Side-chain swaps in a nanobody against a RelE/ParE family toxin

A tryptophan on a helix near the start of the chain marks this site, which continues across neighbouring loops and strands. The target is a type II toxin-antitoxin system RelE/ParE family toxin from Pseudomonadota, possibly one domain of it. Every structure here is modelled, and any gain, loss or retention of binding is computed, not measured.

Target: MIRSFGDAWTKRLFDDEVVKRFQGIARPAKRKLEGLNAAHRLNDLAVPPSNRLERLQGRLKDFHSIRVNGQWRIIFRWIEGEPHEVQLLDHHR

Starting nanobody: EVQLVESGGGVVQPGGSLRLSCVASRIDVSLYNMAWYRQTPGNQRDWLATIRFDGSTFYADSVKGRFTVSRDNAKNTVYLQMNSLRPEDTALYYCRDMFYGYWGQGTLVTVSS

The predicted pose of the binder on its target:
């Protein structure tokens, strides 16, 4: 169950609000957020393989990511069996 | 790039108080989560407290009830109010933005009897 978000825009998307910066990817991103919210174990997020579950490197090495598509990903911290600080990112920007 | 500058560290007696400041540049502290960590020699940085973009706060058990994180959005500054300080709180204290992951240089707090 998602316990917190890393920004207001990702929270608004999860709450089914229209968010202009996410236009074009809102539905697939919402599905990935629903999967994150339903996960009981971190490894649940390795399925489907297109999630490309990975731990980040560098300054954000305490975060994991799953892909929405080739341009967008969701990052989060996995704390006490739950996702925290969930953020939808354009990793090309 | 993001810059975070901590200040307010110093030497204080057990039971005393200090307020740390973290002035941020090139990130708006009102839009993202900001956190405080501390580090003792030979150990990794321990998370202490987070203030979220919506103003809600979250604390590690070791500091809950003694430390308070807050911010002043007009000054783009995050604070850590530390009360009831103990010798084991002696550490280098860091501010971190939780969006890009940048750290400040740290401010030293020494609690000595």

Numbering runs sequentially along each chain, not by an antibody scheme. The nanobody's CDR1 and CDR2 loops meet the target's S4 to K11 stretch, including W9, while CDR3 reaches the target's R59, D62 and Q87. Each round swaps nanobody residues in the reference, the best design so far, which changes only when a swap is carried forward.

Round 1. What does Y100->H do in CDR3? Result: it comes out far behind in the prediction. Y100 hydrogen-bonds to the target's R59 through its backbone, which histidine could also do, yet the variant has no reliable pose. The contacts leave this unexplained.

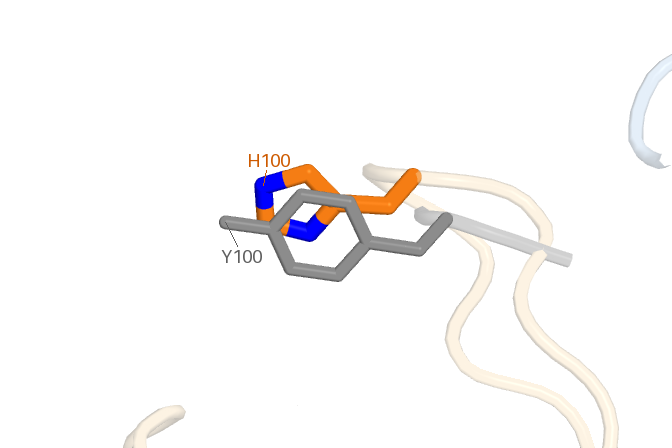
Y100->H, with no target residue near enough to draw; close-ups show old side chains gray, new ones orange and target residues blue. These views use one predicted model apiece and draw its polar contacts as dashes; the text goes by what most predictions agree on, which may be fewer bonds.

Round 2. How does G101->Y fare in CDR3? Result: it is predicted to weaken binding greatly. G101 only grazes the target's R59 and L60, and with tyrosine no dependable pose emerges. The loop may need glycine's small size or backbone freedom.

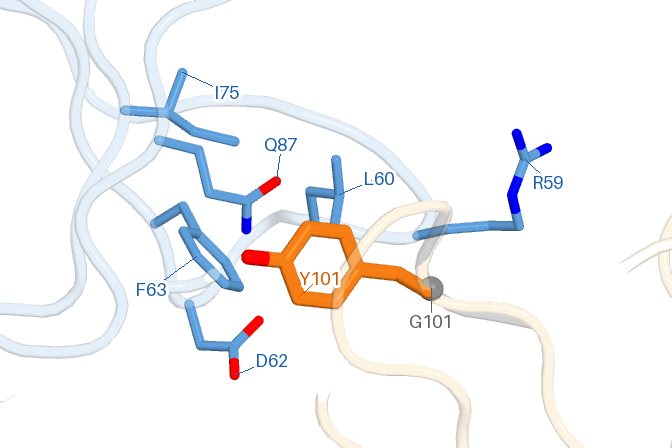
G101->Y, overlaid on the reference pose, with target R59, L60, D62, F63, I75 and Q87.

Round 3. What about Y32->N in CDR1 with G101->D? Result: the pair is expected to make a much weaker binder, with no settled pose. Asparagine lacks the ring that Y32 rests against the target's D7 and W9, and aspartate puts charge and bulk in glycine's place. Either could be responsible.

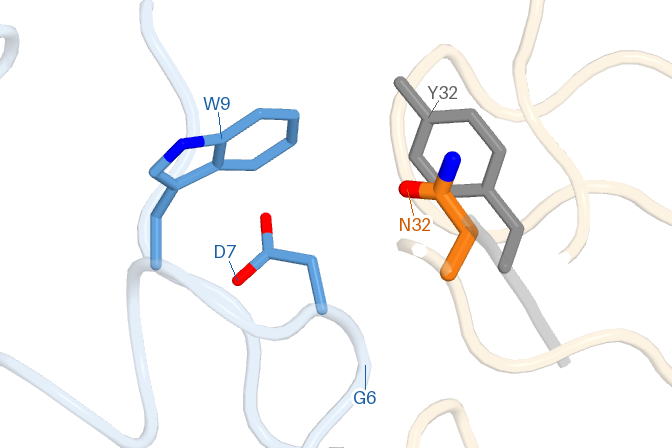
Y32->N with target G6, D7 and W9.

Round 4. What follows from T50->S in CDR2 with Y100->R? Result: the pair comes out ahead in the prediction and becomes the reference. T50 skims the target's E85, whereas serine makes no lasting contact. R100 keeps the backbone bond to target R59 and leans on target R93, despite their shared positive charge. Nanobody Y102 gains a hydrogen bond to R59, N33 and M98 gain contact with target G6 and F63 respectively, and F99 eases off target Q87. Neither swap can be credited alone.

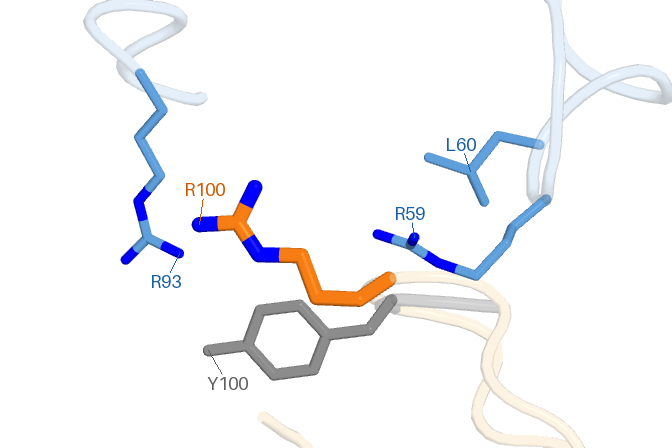
Y100->R with target R59, L60 and R93.

Round 5. How do L31->D in CDR1 and M98->R in CDR3 fare? Result: they are predicted to be severely damaging, and the pose becomes uncertain. L31 lies against the target's W9. M98 lies against target F63, R77 and E85, its backbone hydrogen-bonded to target Q87. Both swaps replace a hydrophobic side chain with a charged one.

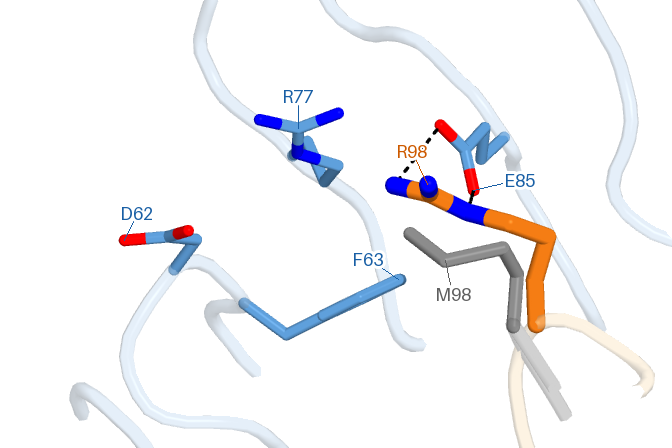
M98->R with target D62, F63, R77 and E85.

Round 6. And M98->R alone? Result: it is predicted to weaken binding sharply. Again no pose is trustworthy, so this swap could account for round 5 by itself. Arginine probably suits hydrophobic F63 and positive R77 on the target less well than neutral, flexible methionine does.

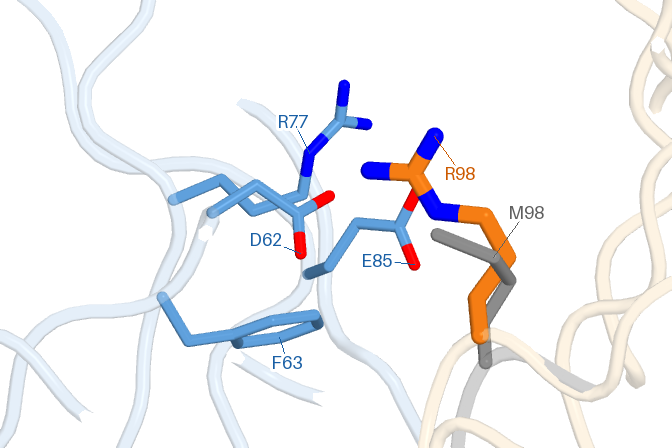
M98->R, overlaid on the reference pose, with target D62, F63, R77 and E85.

Round 7. What does F99->H do in CDR3? Result: the prediction puts it far behind. F99 only brushes the target's L60 and Q87, so its contacts hardly explain why a smaller, more polar ring leaves no reliable pose.

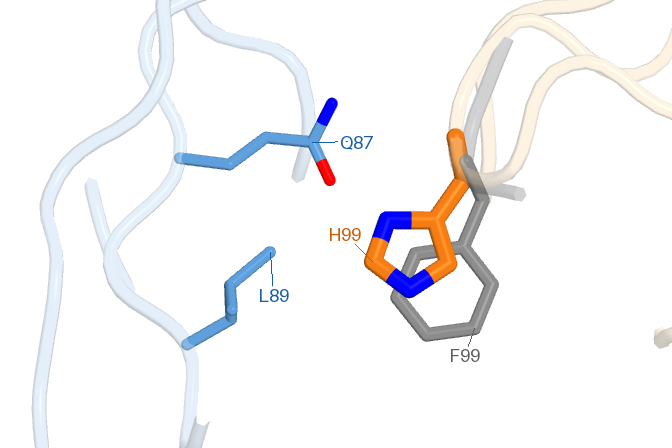
F99->H, overlaid on the reference pose, with target Q87 and L89.

Round 8. What about L31->S with Y102->E in CDR3? Result: a much weaker binder is expected, without a dependable pose. Serine offers the target's W9 little hydrophobic surface. Glutamate could pair with the target's R59, but lacks the ring Y102 lays against it. Their effects cannot be separated.

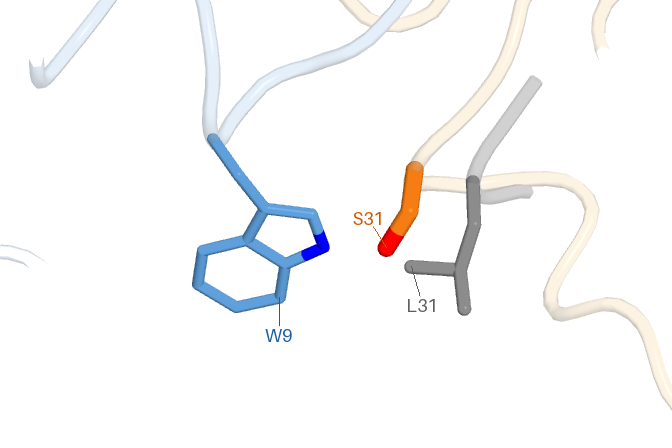
L31->S with target W9.

Round 9. How does F99->H fare with R100->Y? Result: the pair is predicted to strengthen binding and is carried forward. H99 hydrogen-bonds to the target's Q87, which phenylalanine's ring cannot do. Y100 keeps the backbone bond to target R59 and ends the like-charge encounter with target R93, though Y102 loses its hydrogen bond to R59. Comparison with round 7 suggests that histidine's effect depends on its neighbour at 100.

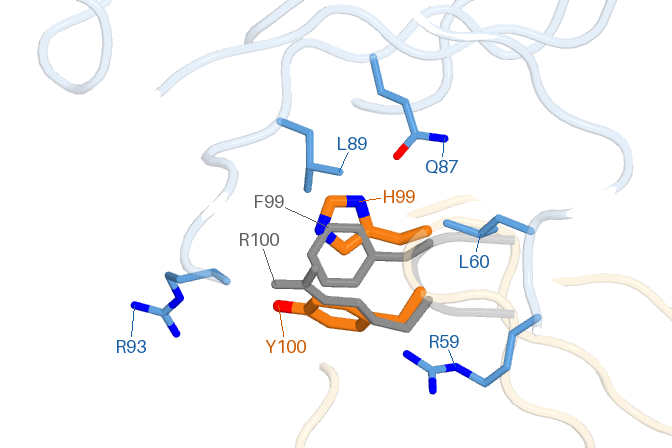
R100->Y and F99->H with target R59, L60, Q87, L89 and R93.

Round 10. What does M98->R do in this reference? Result: it is predicted to be highly damaging. Methionine's contact with the target's F63 and backbone bond to target Q87 give way to an uncertain pose. The new neighbours apparently do not accommodate arginine either.

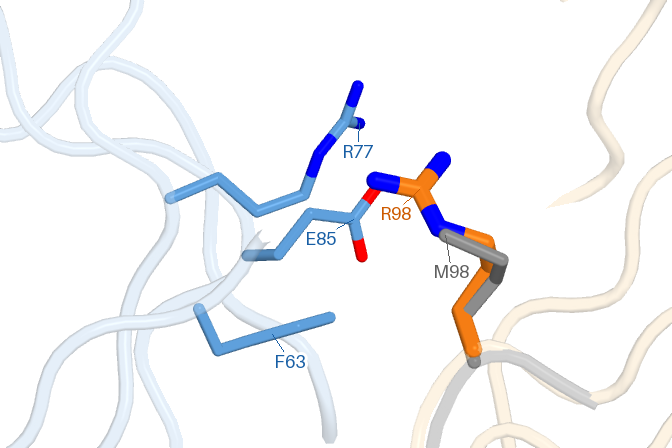
M98->R, overlaid on the reference pose, with target F63, R77 and E85.

Round 11. What comes of R96->S with G101->T, both in CDR3? Result: they fall far behind in the prediction, with no settled pose. R96 forms a salt bridge with the target's D62 and a hydrogen bond to the backbone of target R59. Serine lacks that charge and reach, but replacing glycine may matter too.

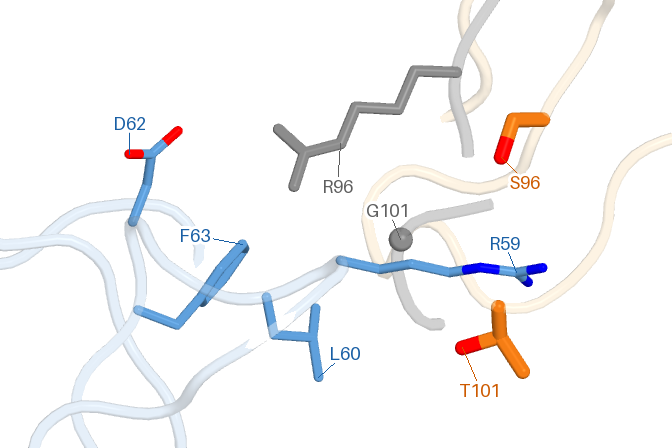
R96->S and G101->T with target R59, L60, D62 and F63.

Round 12. How does L31->P fare? Result: it is expected to give a weaker binder. Proline still touches the target's W9, and H99 adds contact with target Q87, so lost contacts do not explain this. Proline's rigid backbone may strain CDR1.

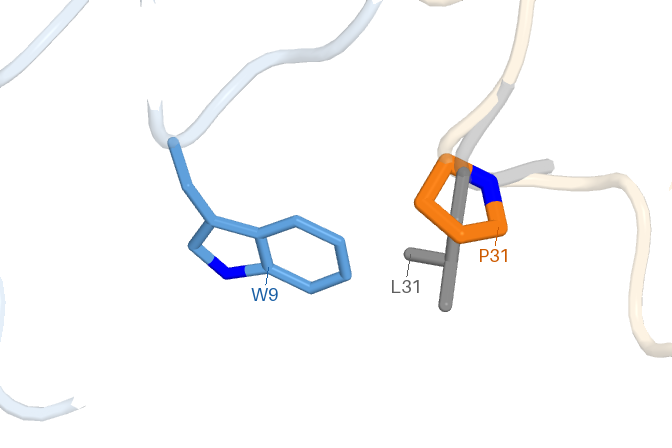
L31->P with target W9.

Round 13. What about Y100->Q? Result: it is predicted to be advantageous and joins the reference. Glutamine keeps the same backbone bond to the target's R59. That bond needs no aromatic ring, but the contacts do not reveal why glutamine does better.

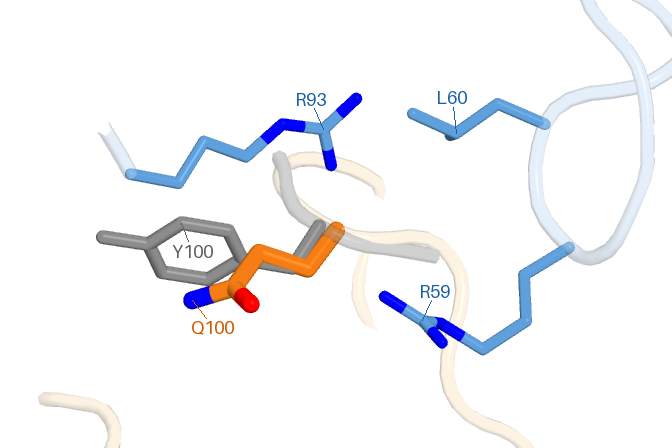
Y100->Q with target R59, L60 and R93.

Round 14. What do F53->Y in CDR2 and G101->Q do? Result: they are predicted to weaken binding greatly, and no pose is reliable. F53 nestles along the target's F5 to A8 and K11, where an added hydroxyl might not fit. Replacing G101 could equally be the cause.

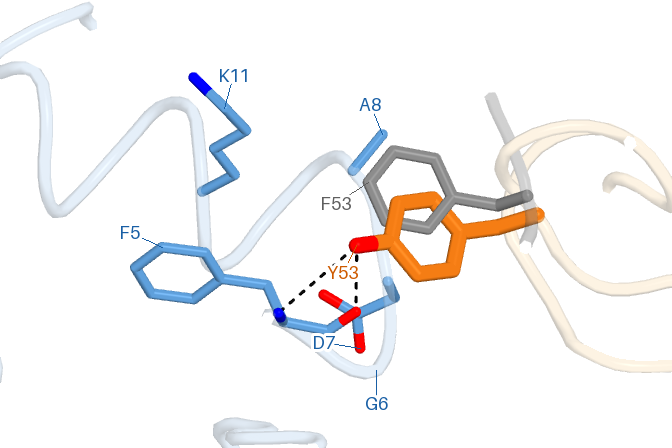
F53->Y with target F5, G6, D7, A8 and K11.

Round 15. How do F53->R and R96->Y fare? Result: the pair comes out far behind in the prediction, its pose unresolved. Arginine brings positive charge to the spot by target K11, and tyrosine cannot form a salt bridge with target D62. Either change might suffice.

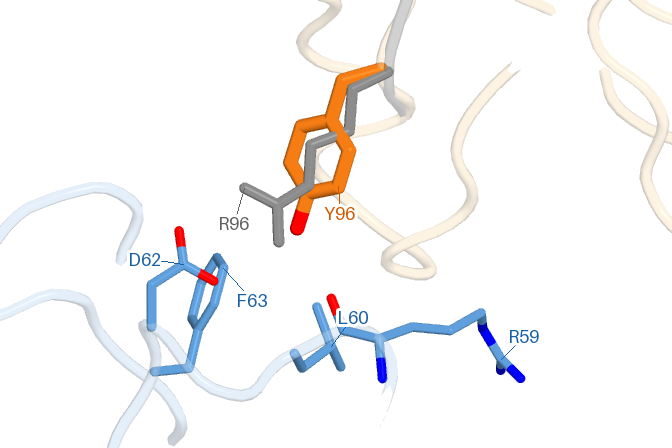
R96->Y, overlaid on the reference pose, with target R59, L60, D62 and F63.

Round 16. What does Y102->H do? Result: it is predicted to weaken binding. Histidine still lies against the target's R59, while nanobody N33 loses its hydrogen bond and contact with target E85. The smaller ring may seat the nanobody slightly differently.

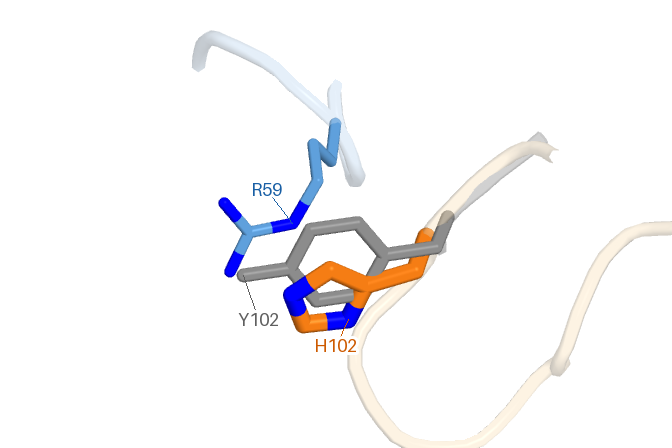
Y102->H with target R59.

Round 17. What follows from R52->Y in CDR2? Result: a stronger binder is expected, and it becomes the reference. R52 scarcely reaches the target's R3 and S4, whereas tyrosine settles against target S4 and E85. N33 fits less closely against E85 but keeps its hydrogen bond. A broad, neutral ring probably fills this space better.

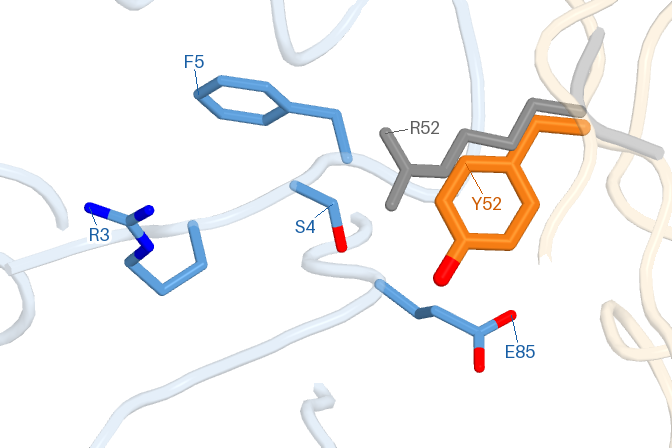
R52->Y with target R3, S4, F5 and E85.

Round 18. What about Y32->A? Result: it is predicted to be severely damaging, leaving no dependable pose. A methyl group cannot cover the target's D7 and W9 as tyrosine does. This single swap supports the ring's importance, which round 3 left open.

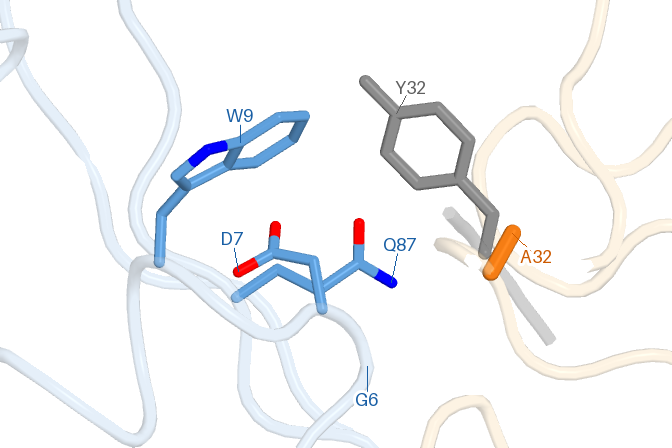
Y32->A with target G6, D7, W9 and Q87.

Round 19. How do N33->G in CDR1 and G101->F fare? Result: the prediction places them far behind. Glycine gives up N33's hydrogen bonds to the target's F5 backbone and E85. F101 reaches target L60, F63 and I75, but the pose shifts. Nanobody framework residues Y37 and W47 engage the target, while F53 leaves target G6, M98 leaves F63 and H99 loses its bond to Q87. The new contacts apparently do not compensate.

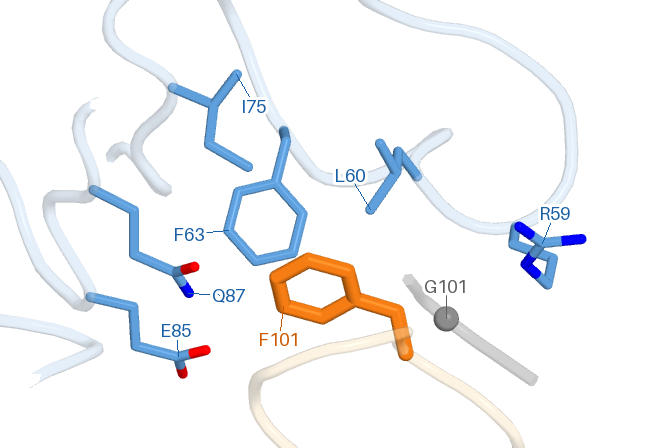
G101->F with target R59, L60, F63, I75, E85 and Q87.

The best design overall comes from round 17 and carries T50->S, R52->Y, F99->H and Y100->Q. It is expected to be a much stronger binder than the start, and its interface is modelled with confidence.

Final nanobody: EVQLVESGGGVVQPGGSLRLSCVASRIDVSLYNMAWYRQTPGNQRDWLASIYFDGSTFYADSVKGRFTVSRDNAKNTVYLQMNSLRPEDTALYYCRDMHQGYWGQGTLVTVSS

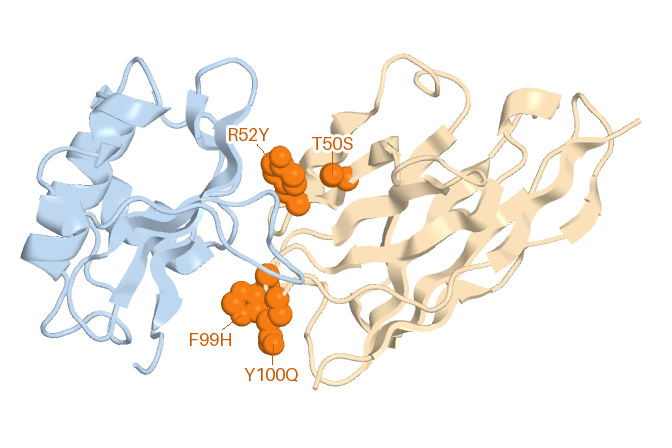
The final complex, target pale blue and nanobody pale orange, with side chains that differ from the start as orange spheres.

What does this target want? Around its W9 and the preceding residues, the predictions favor a nanobody with leucine at 31 and aromatic rings at 32 and 52. The favored design also keeps F53 along target F5 to A8, N33 bonding to target F5 and E85, and R96 pairing with target D62, although these three were only swapped in pairs. S50 likewise arrived with a partner.

In CDR3, the predictions favor neutral methionine at 98 against target F63 and R77, histidine at 99 bonding to target Q87, glutamine at 100 with its backbone bonded to target R59, glycine at 101, and tyrosine at 102 against R59. They disfavor proline at 31, shrinking the ring at 32 or 102, arginine at 98, H99 beside R100, and histidine at 100 in the starting design. Every variant that replaces G101 comes out far behind in the prediction, though only tyrosine was tried alone.